A glycine sits exposed on one helix of Hemoglobin-1 from the clam Phacoides pectinatus, a spot with no side chain right beside a long, charged lysine. Both belong to the site for a 65-residue minibinder. Every structure and outcome here is a computed view of that interface, and none is a laboratory measurement.

The target: MSLSAAQKDNVKSSWAKASAAWGTAGPEFFMALFDAHDDVFAKFSGLFKGAAKGTVKNTPEMAAQAQSFKGLVSNWVDNLDNAGALEGQCKTFAANHKARGISAGQLEAAFKVLAGFMKSYGGDEGAWTAVAGALMGMIRPNM

The starting binder: MTPDQRERAKLKRQILDTVRRVNEKARRAGEPPLFFVNPVSVAASNLNKEDSKVMLKAVRKILAS

Predicted complex (target, then binder):
């Protein structure tokens, strides 16, 4: 992993801010993702029982998905200095998303939306893009 | 194990048990599972108590719906 100490610090600090507000920020992130990528939203049709995109933001399904994502990202951020742990986590993540029919391109699109989204929480888009690149380097071979 | 560690472990078990019941309800209705249990298990292991309670409340609402 080729992230600088400053990049890691920015990712950790901005994630801490977003995490503190995730009850609001989490659903907003997923709506941004779904608005930018209809094909990604389509992969959540089962979770939302076929509901229209405009109706899903304030649902228990969204709350559960947002909390699941929070736990996952927190795990990555806590292990930015532990490449072996990240690699193991990424193998499991890749296998799970492959089983759901989610492509590497769709995961990359989600990371790109996240990198832009985190700017509102003091995130440096370059730093989050570098983290996403490192994660995708470990994810893509296992898809 | 500390009382805090016991409470977090209990919340994780409750989340996973509820998710399995949500998936079983979907299966009985001829529908695919709403959640993949392994990713939820990983996520729940990394949620603090407050966040775990939020998630548990959400999956319980899904089960009851």
């Amino acid at each position: 992993m080729s992230l600088s100490a400053a990049q890691k610090d920015n990712v950790k600090s901005s994630w801490a801010k977003a995490s503190a507000a995730w009850g609001t920020a989490g659903p907003e992130f997923f709506m941004a993702l779904f608005d930018a990528h209809d094909d990604v939203f389509a992969k959540f049709s089962g979770l939302f029982k076929g509901a229209a995109k405009g109706t899903v933001k304030n649902t228990p399904e969204m709350a559960a998905q947002a909390q699941s994502f929070k736990g996952l990202v927190s795990n990555w951020v806590d292990n930015l200095d532990n490449a072996g742990a990240l690699e193991g986590q990424c193998k499991t993540f890749a296998a799970n998303h492959k089983a759901r029919g989610i492509s590497a391109g769709q995961l990359e699109a989600a990371f790109k939306v996240l990198a832009g989204f985190m700017k509102s929480y003091g995130g440096d888009e370059g730093a989050w893009t570098a983290v996403a690149g490192a994660l995708m380097g470990m994810i893509r071979p296992n898809m | 194990m500390t009382p805090d560690q016991r409470e977090r472990a209990k919340l994780k078990r409750q989340i996973l048990d509820t998710v399995r019941r949500v998936n079983e309800k979907a299966r009985r209705a001829g529908e695919p599972p709403l959640f993949f249990v392994n990713p939820v298990s990983v996520a729940a292991s990394n949620l603090n108590k407050e966040d775990s309670k939020v998630m548990l409340k959400a999956v319980r609402k899904i089960l009851a719906s």

The binder meets the target with its second and third helices and adjoining loops. Replacements are always in the binder, and the residues they contact are the target's.

True or false: would P39→D + K61→A favor binding over the starting design? True, by prediction. On helix 2, P39 only rests against the target's N96, whereas D39 adds a hydrogen bond, as does the binder's neighboring N38. On helix 3, A61 keeps the lysine's contact with P60. The polar bonds plausibly help, though neither replacement is tested alone. Both are carried forward.

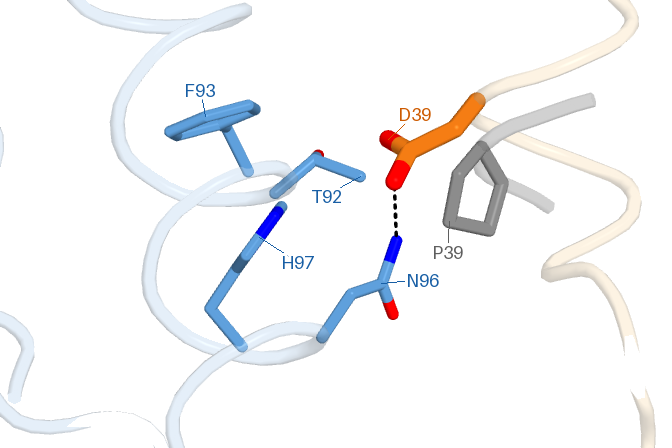
P39→D near the target's T92, F93, N96 and H97, with the old side chain gray, the new one orange and target residues blue. Here and below, any dashes link polar atoms that lie close in one sampled model; the description keeps to bonds found in a majority of the models.

Is F36→S + N46→L likely to gain or lose affinity against the best design so far? It is predicted to lose it. The loop's F36 lies against N96 and R100, which the small serine hardly reaches. L46 still touches N75 but gives up the asparagine's hydrogen bond there and its contact with G71. Either loss could matter.

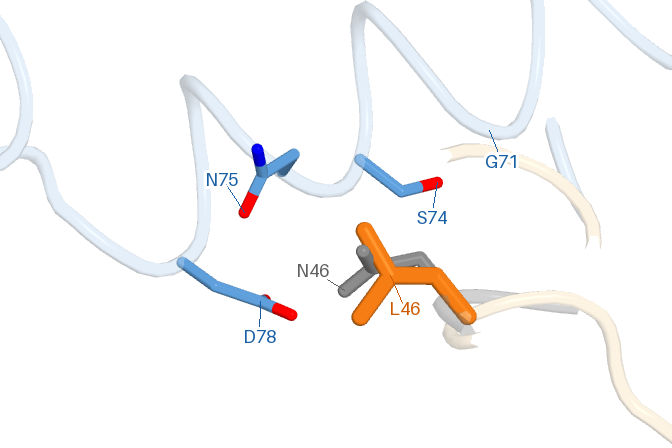
N46→L beside the target's G71, S74, N75 and D78.

Is L34→V + F36→D + D39→E a stronger binder? No, it is predicted to be equivalent. V34 keeps touching the target's L47 but loses a backbone hydrogen bond to R100, and D36 retains only N96. The longer E39 leaves N96 to reach L72, hydrogen-bond to H97 and form a salt bridge with R100, perhaps offsetting the loop's losses.

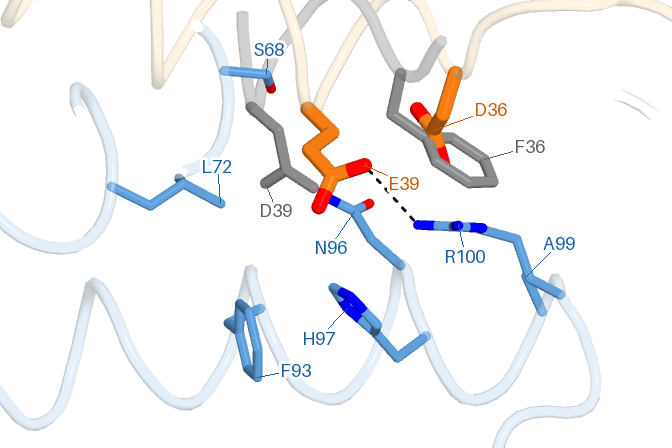
D39→E and F36→D among the target's L72, N96, H97 and R100.

True or false: would N38→D + D39→E favor binding? False; modelled binding is about unchanged. D38 preserves the hydrogen bond to N96 but leaves T92, while E39 exchanges N96 for a salt bridge with R100. It looks like an even trade.

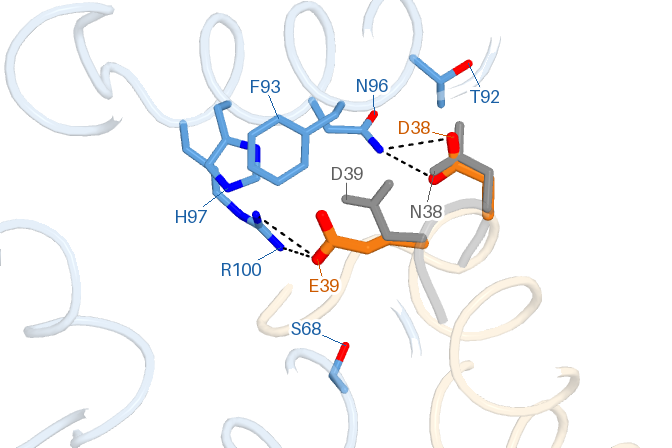
D39→E and N38→D near the target's T92, N96 and R100.

Should N38→D + D39→E + V54→I gain or lose affinity? Probably neither, by prediction. The acidic pair behaves much as before, with E39 also touching L72. On helix 3, isoleucine leans on Q67 just as valine does, so its extra carbon finds no new partner.

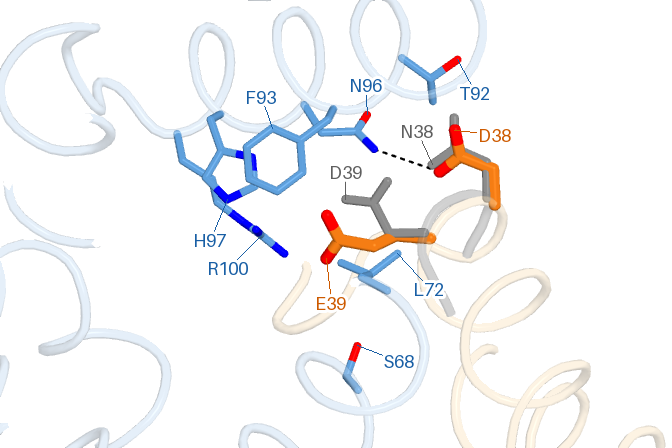
D39→E and N38→D with the target's L72, T92, N96 and R100.

Does P32→L + D39→E make a stronger binder? No, an equivalent one in the model. Neither residue at loop position 32 holds a steady contact, and E39 again swaps N96 for L72 and R100. The design from the first trial remains the best so far.

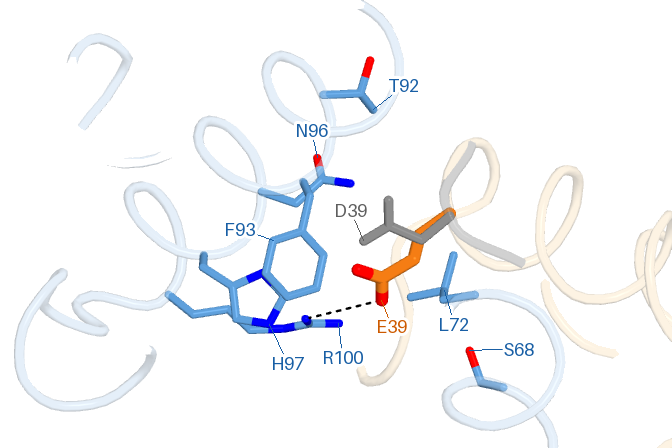
D39→E beside the target's L72, N96 and R100.

True or false: would D51→N + M55→H favor binding? False; it is predicted to disfavor binding strongly. On helix 3, D51 forms a salt bridge with K70, and M55 lies along Q67 and S68. The replacements remove that charge and exchange a flexible, greasy chain for a polar ring. Either could be responsible, but the variant cannot be placed reliably, so its contacts are unknown.

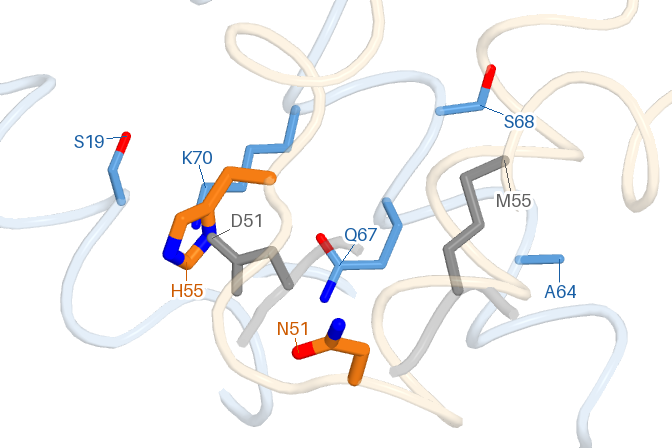
M55→H and D51→N laid onto the earlier design's pose, near the target's Q67, S68 and K70.

Is F36→Y + N46→A likely to gain or lose affinity? Computed affinity roughly holds. Y36 keeps an aromatic ring against R100, though it leaves N96. A46 still touches G71 and N75 without the hydrogen bond, suggesting that bond is dispensable, although a new salt bridge from the binder's D39 to R100 may compensate.

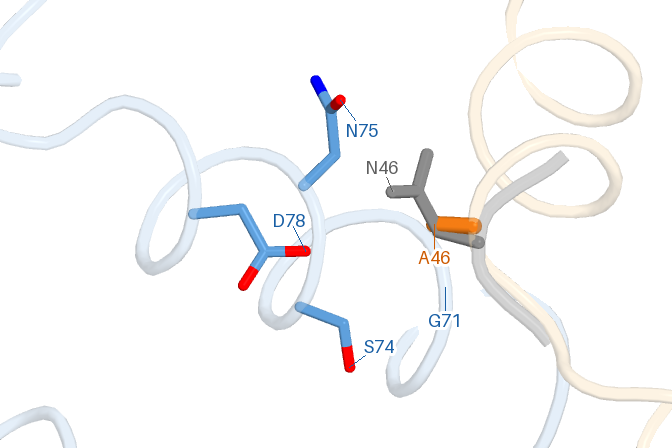
N46→A beside the target's G71 and N75.

Is V54→Y + A58→D a stronger binder? No, it is predicted to be far weaker. On helix 3, A58 nestles against P60, A63 and A64, while aspartate keeps only P60. The bulky Y54 merely grazes Q67, where valine sits snugly. A charge probably suits that small nonpolar patch poorly, but the tyrosine may share the blame.

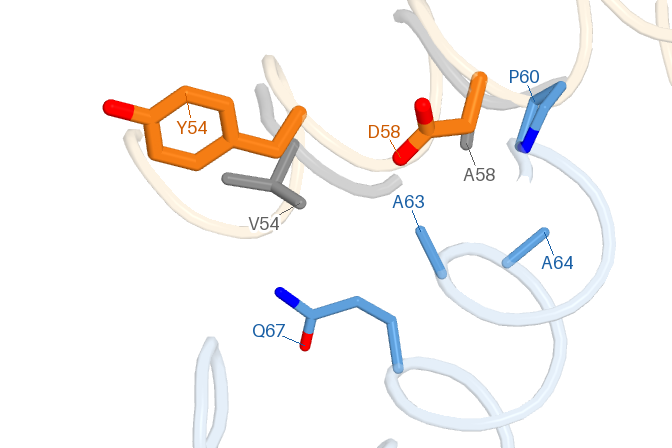
A58→D and V54→Y against the target's P60, A63, A64 and Q67.

True or false: would F35→H + N46→Y + L47→V favor binding? False; predicted binding weakens. The binder shifts, and loop position 35 leaves the target's nonpolar L47 and A64 for R100. The binder's positions 46 and 47, which together covered K70, G71 and N75, no longer make steady contact. Losing both patches probably outweighs what the new pose gains.

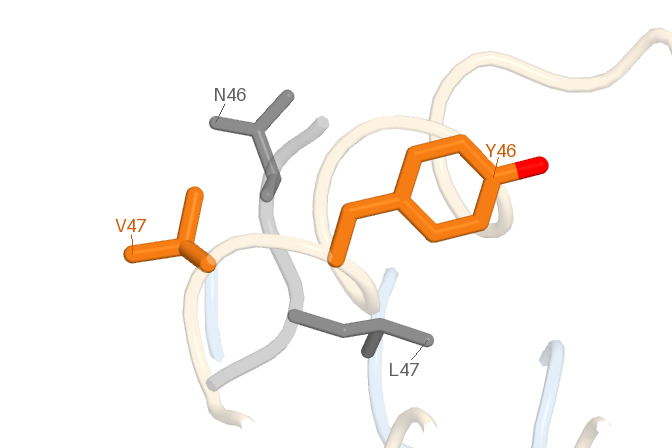
N46→Y and L47→V, with the old binder laid onto the new pose.

Should F35→I + L47→E gain or lose affinity? It is expected to lose. I35 has no steady hold on the target's L47 and A64, which suggests that phenylalanine's reach or shape matters as well as its greasiness. E47 hydrogen-bonds to Q67 but abandons the leucine's contacts with K70 and G71.

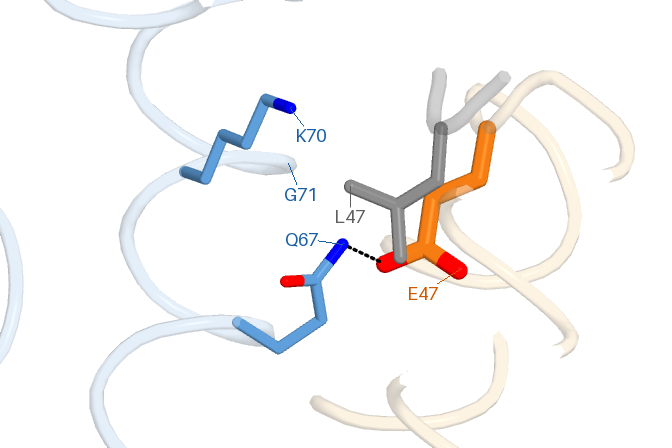
L47→E near the target's Q67, K70 and G71.

Does A43→I + M55→E make a stronger binder? No, a far weaker one by prediction, with no trustworthy pose. On helix 2, A43 fits closely against S68, G71 and L72, where a branched side chain may lack room. E55 puts a charge where methionine lay along Q67 and S68. This trial cannot separate the two effects.

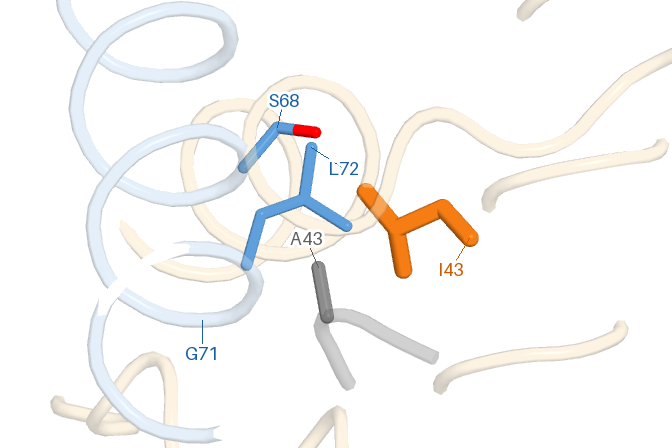
A43→I laid onto the earlier design's pose, by the target's S68, G71 and L72.

True or false: would P33→D + M55→L favor binding? True, in the model. P33 scarcely reaches R100, whereas D33 makes a backbone hydrogen bond to it, perhaps because the loop is freer without proline. L55 keeps Q67 and trades S68 for A64, a natural partner for leucine. Either may help, and both join the best design so far.

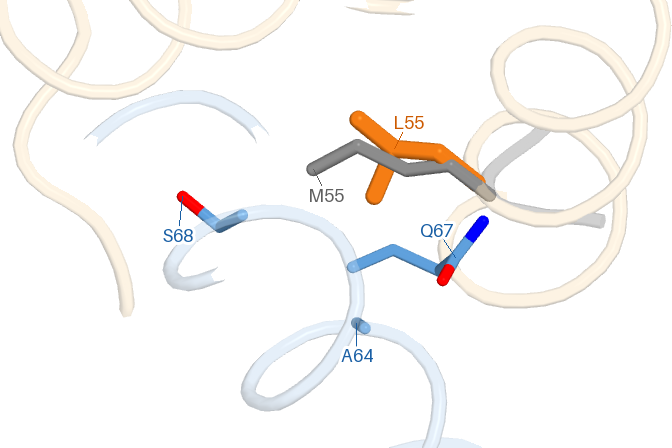
M55→L against the target's A64, Q67 and S68.

Is D51→P + V54→W likely to gain or lose affinity against this new design? It is predicted to lose a great deal, and no dependable pose emerges. D51 has a salt bridge with K70 and a backbone hydrogen bond to Q67. Proline removes the charge and may distort helix 3, while tryptophan may be too large for valine's place against Q67.

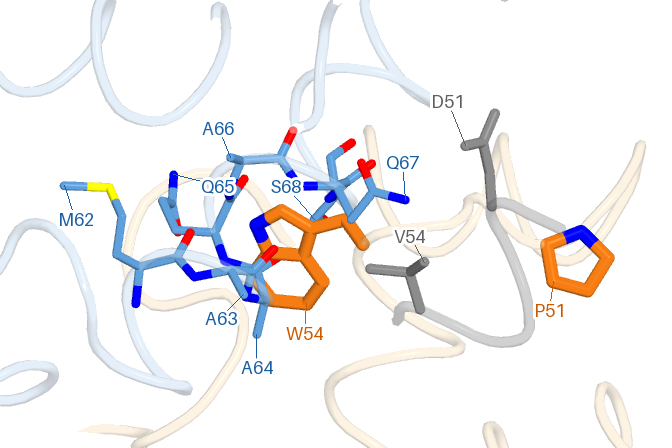
V54→W and D51→P laid onto the earlier design's pose, near the target's A63, A64, Q67 and S68.

Is F36→Q + N46→K a stronger binder? No, it is modelled as weaker. Q36 still touches N96 and R100, though without an aromatic ring, and K46 drops the hydrogen bond to N75 but adds S74 and a salt bridge with D78. Elsewhere, the binder's N38 loses T92 and N96, and its A43 loses L72, so the bridge may come with a poorer seating of helix 2.

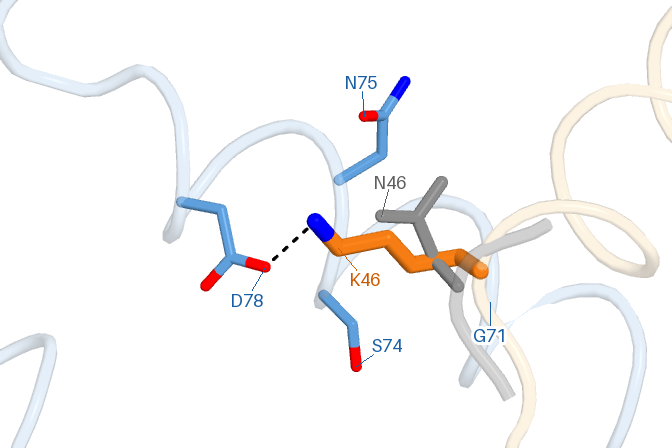
N46→K beside the target's G71, S74, N75 and D78.

True or false: would F36→R + L47→E favor binding? False; computed binding falls sharply. R36 brings a positive charge to where phenylalanine lies against N96 and the likewise positive R100. E47 removes the leucine that covers K70 and G71. Repulsion and lost nonpolar contact are both plausible, but the variant's placement is too uncertain to show either.

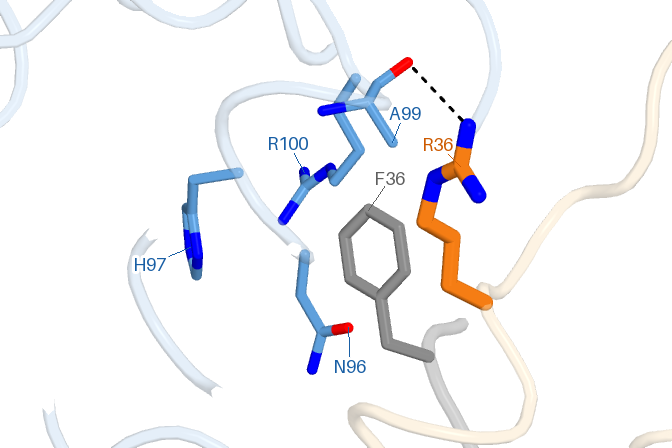
F36→R near the target's N96, H97, A99 and R100.

Should E24→R + P32→L + N38→D gain or lose affinity? It is expected to gain. Position 24, on helix 1, has no steady contact before or after. L32 now rests on R100, which proline does not hold, and D38 keeps the asparagine's contact with T92 and hydrogen bond to N96. The binder's D39 also gains F93, V42 gains Q89 and D51 adds a hydrogen bond to Q67, while N46 loses its bond to N75. P32→L and N38→D brought no gain earlier alongside D39→E, so context may matter, and no single replacement can take the credit. All three are carried forward.

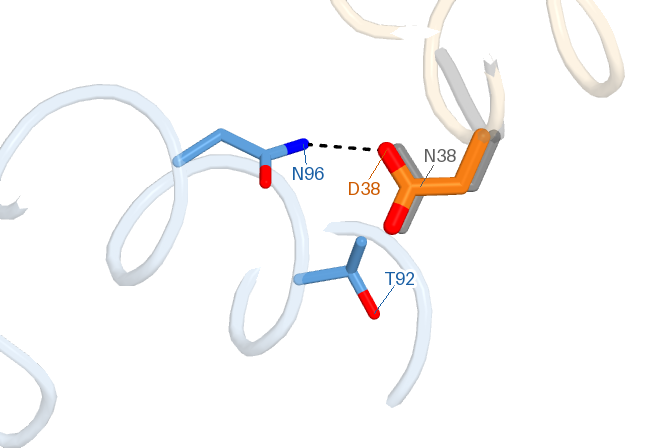
N38→D beside the target's T92 and N96.

Does A43→L + L55→M make a stronger binder? No, the prediction is far weaker. L43 keeps S68 and G71 but loses L72, and the binder's L32, F36 and D38 lose R100, H97 and T92 respectively. M55 touches A64 and Q67 just as leucine does, and earlier best designs carried it. Crowding at position 43 is therefore the likelier cause, though it is not tested alone.

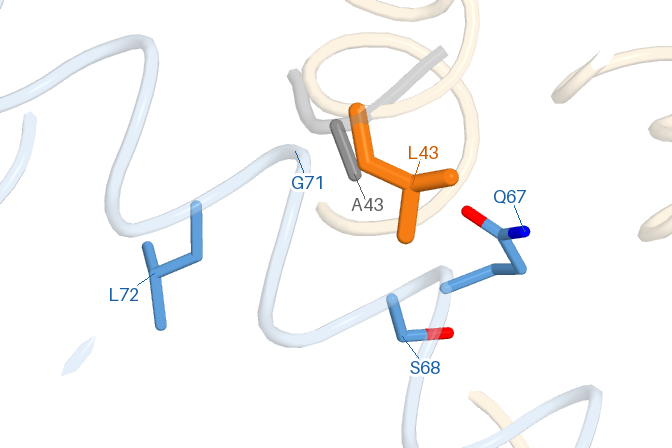
A43→L against the target's Q67, S68, G71 and L72.

True or false: would D51→Q + L55→K favor binding? False; modelled binding is much worse, and the variant finds no convincing position. D51 hydrogen-bonds to Q67 and pairs with K70, a salt bridge that neutral glutamine cannot make. K55 puts a positive charge where leucine meets A64 and Q67. Either could unsettle helix 3's hold on the target.

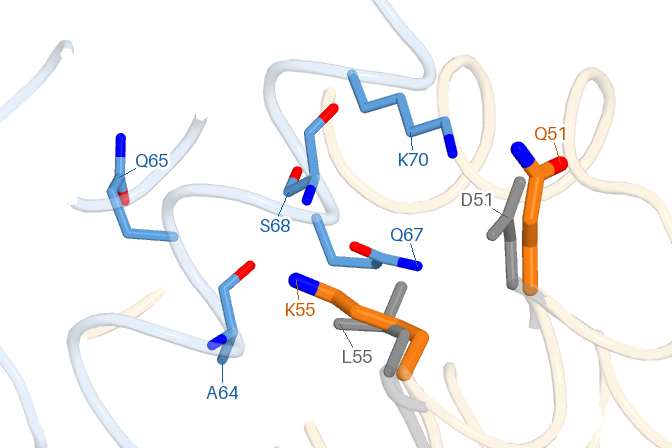
D51→Q and L55→K laid onto the earlier design's pose, near the target's A64, Q67 and K70.

The best design overall carries E24→R + P32→L + P33→D + N38→D + P39→D + M55→L + K61→A. It is predicted to bind far better than the start, with a confidently modelled interface.

The final binder: MTPDQRERAKLKRQILDTVRRVNRKARRAGELDLFFVDDVSVAASNLNKEDSKVLLKAVRAILAS

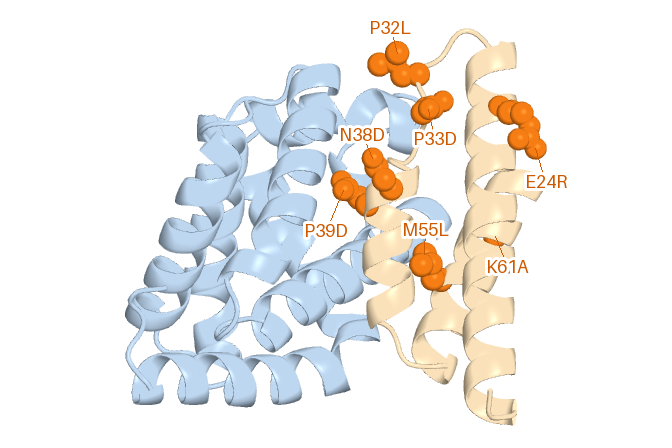
The final complex, with the target pale blue, the binder pale orange and the side chains that differ from the start as orange spheres.

What does this target want from a binder? Since replacements always come in groups, each preference is an inference. Along the target helix that bears the exposed G71, the predictions favor a close, mostly nonpolar fit: alanine at binder positions 43 and 58, leucine at 47 and 55, and valine or isoleucine at 54. They also favor aspartate at 51, paired with the target's K70 and Q67. In the binder's loop, they favor phenylalanine at 35 against the target's L47 and A64, and an aromatic ring at 36 against R100, with the binder's L32 and D33 alongside. Short polar side chains at 38 and 39, both aspartate in the final design, supply hydrogen bonds to the target's N96.

The predictions go against variants that put bulk at binder position 43, a large ring at 54, or anything bigger than asparagine at 46. They also go against those that remove the acid at 51, make 55 polar or charged, place an acid at 47 or 58, or set an arginine at 36 opposite the target's R100.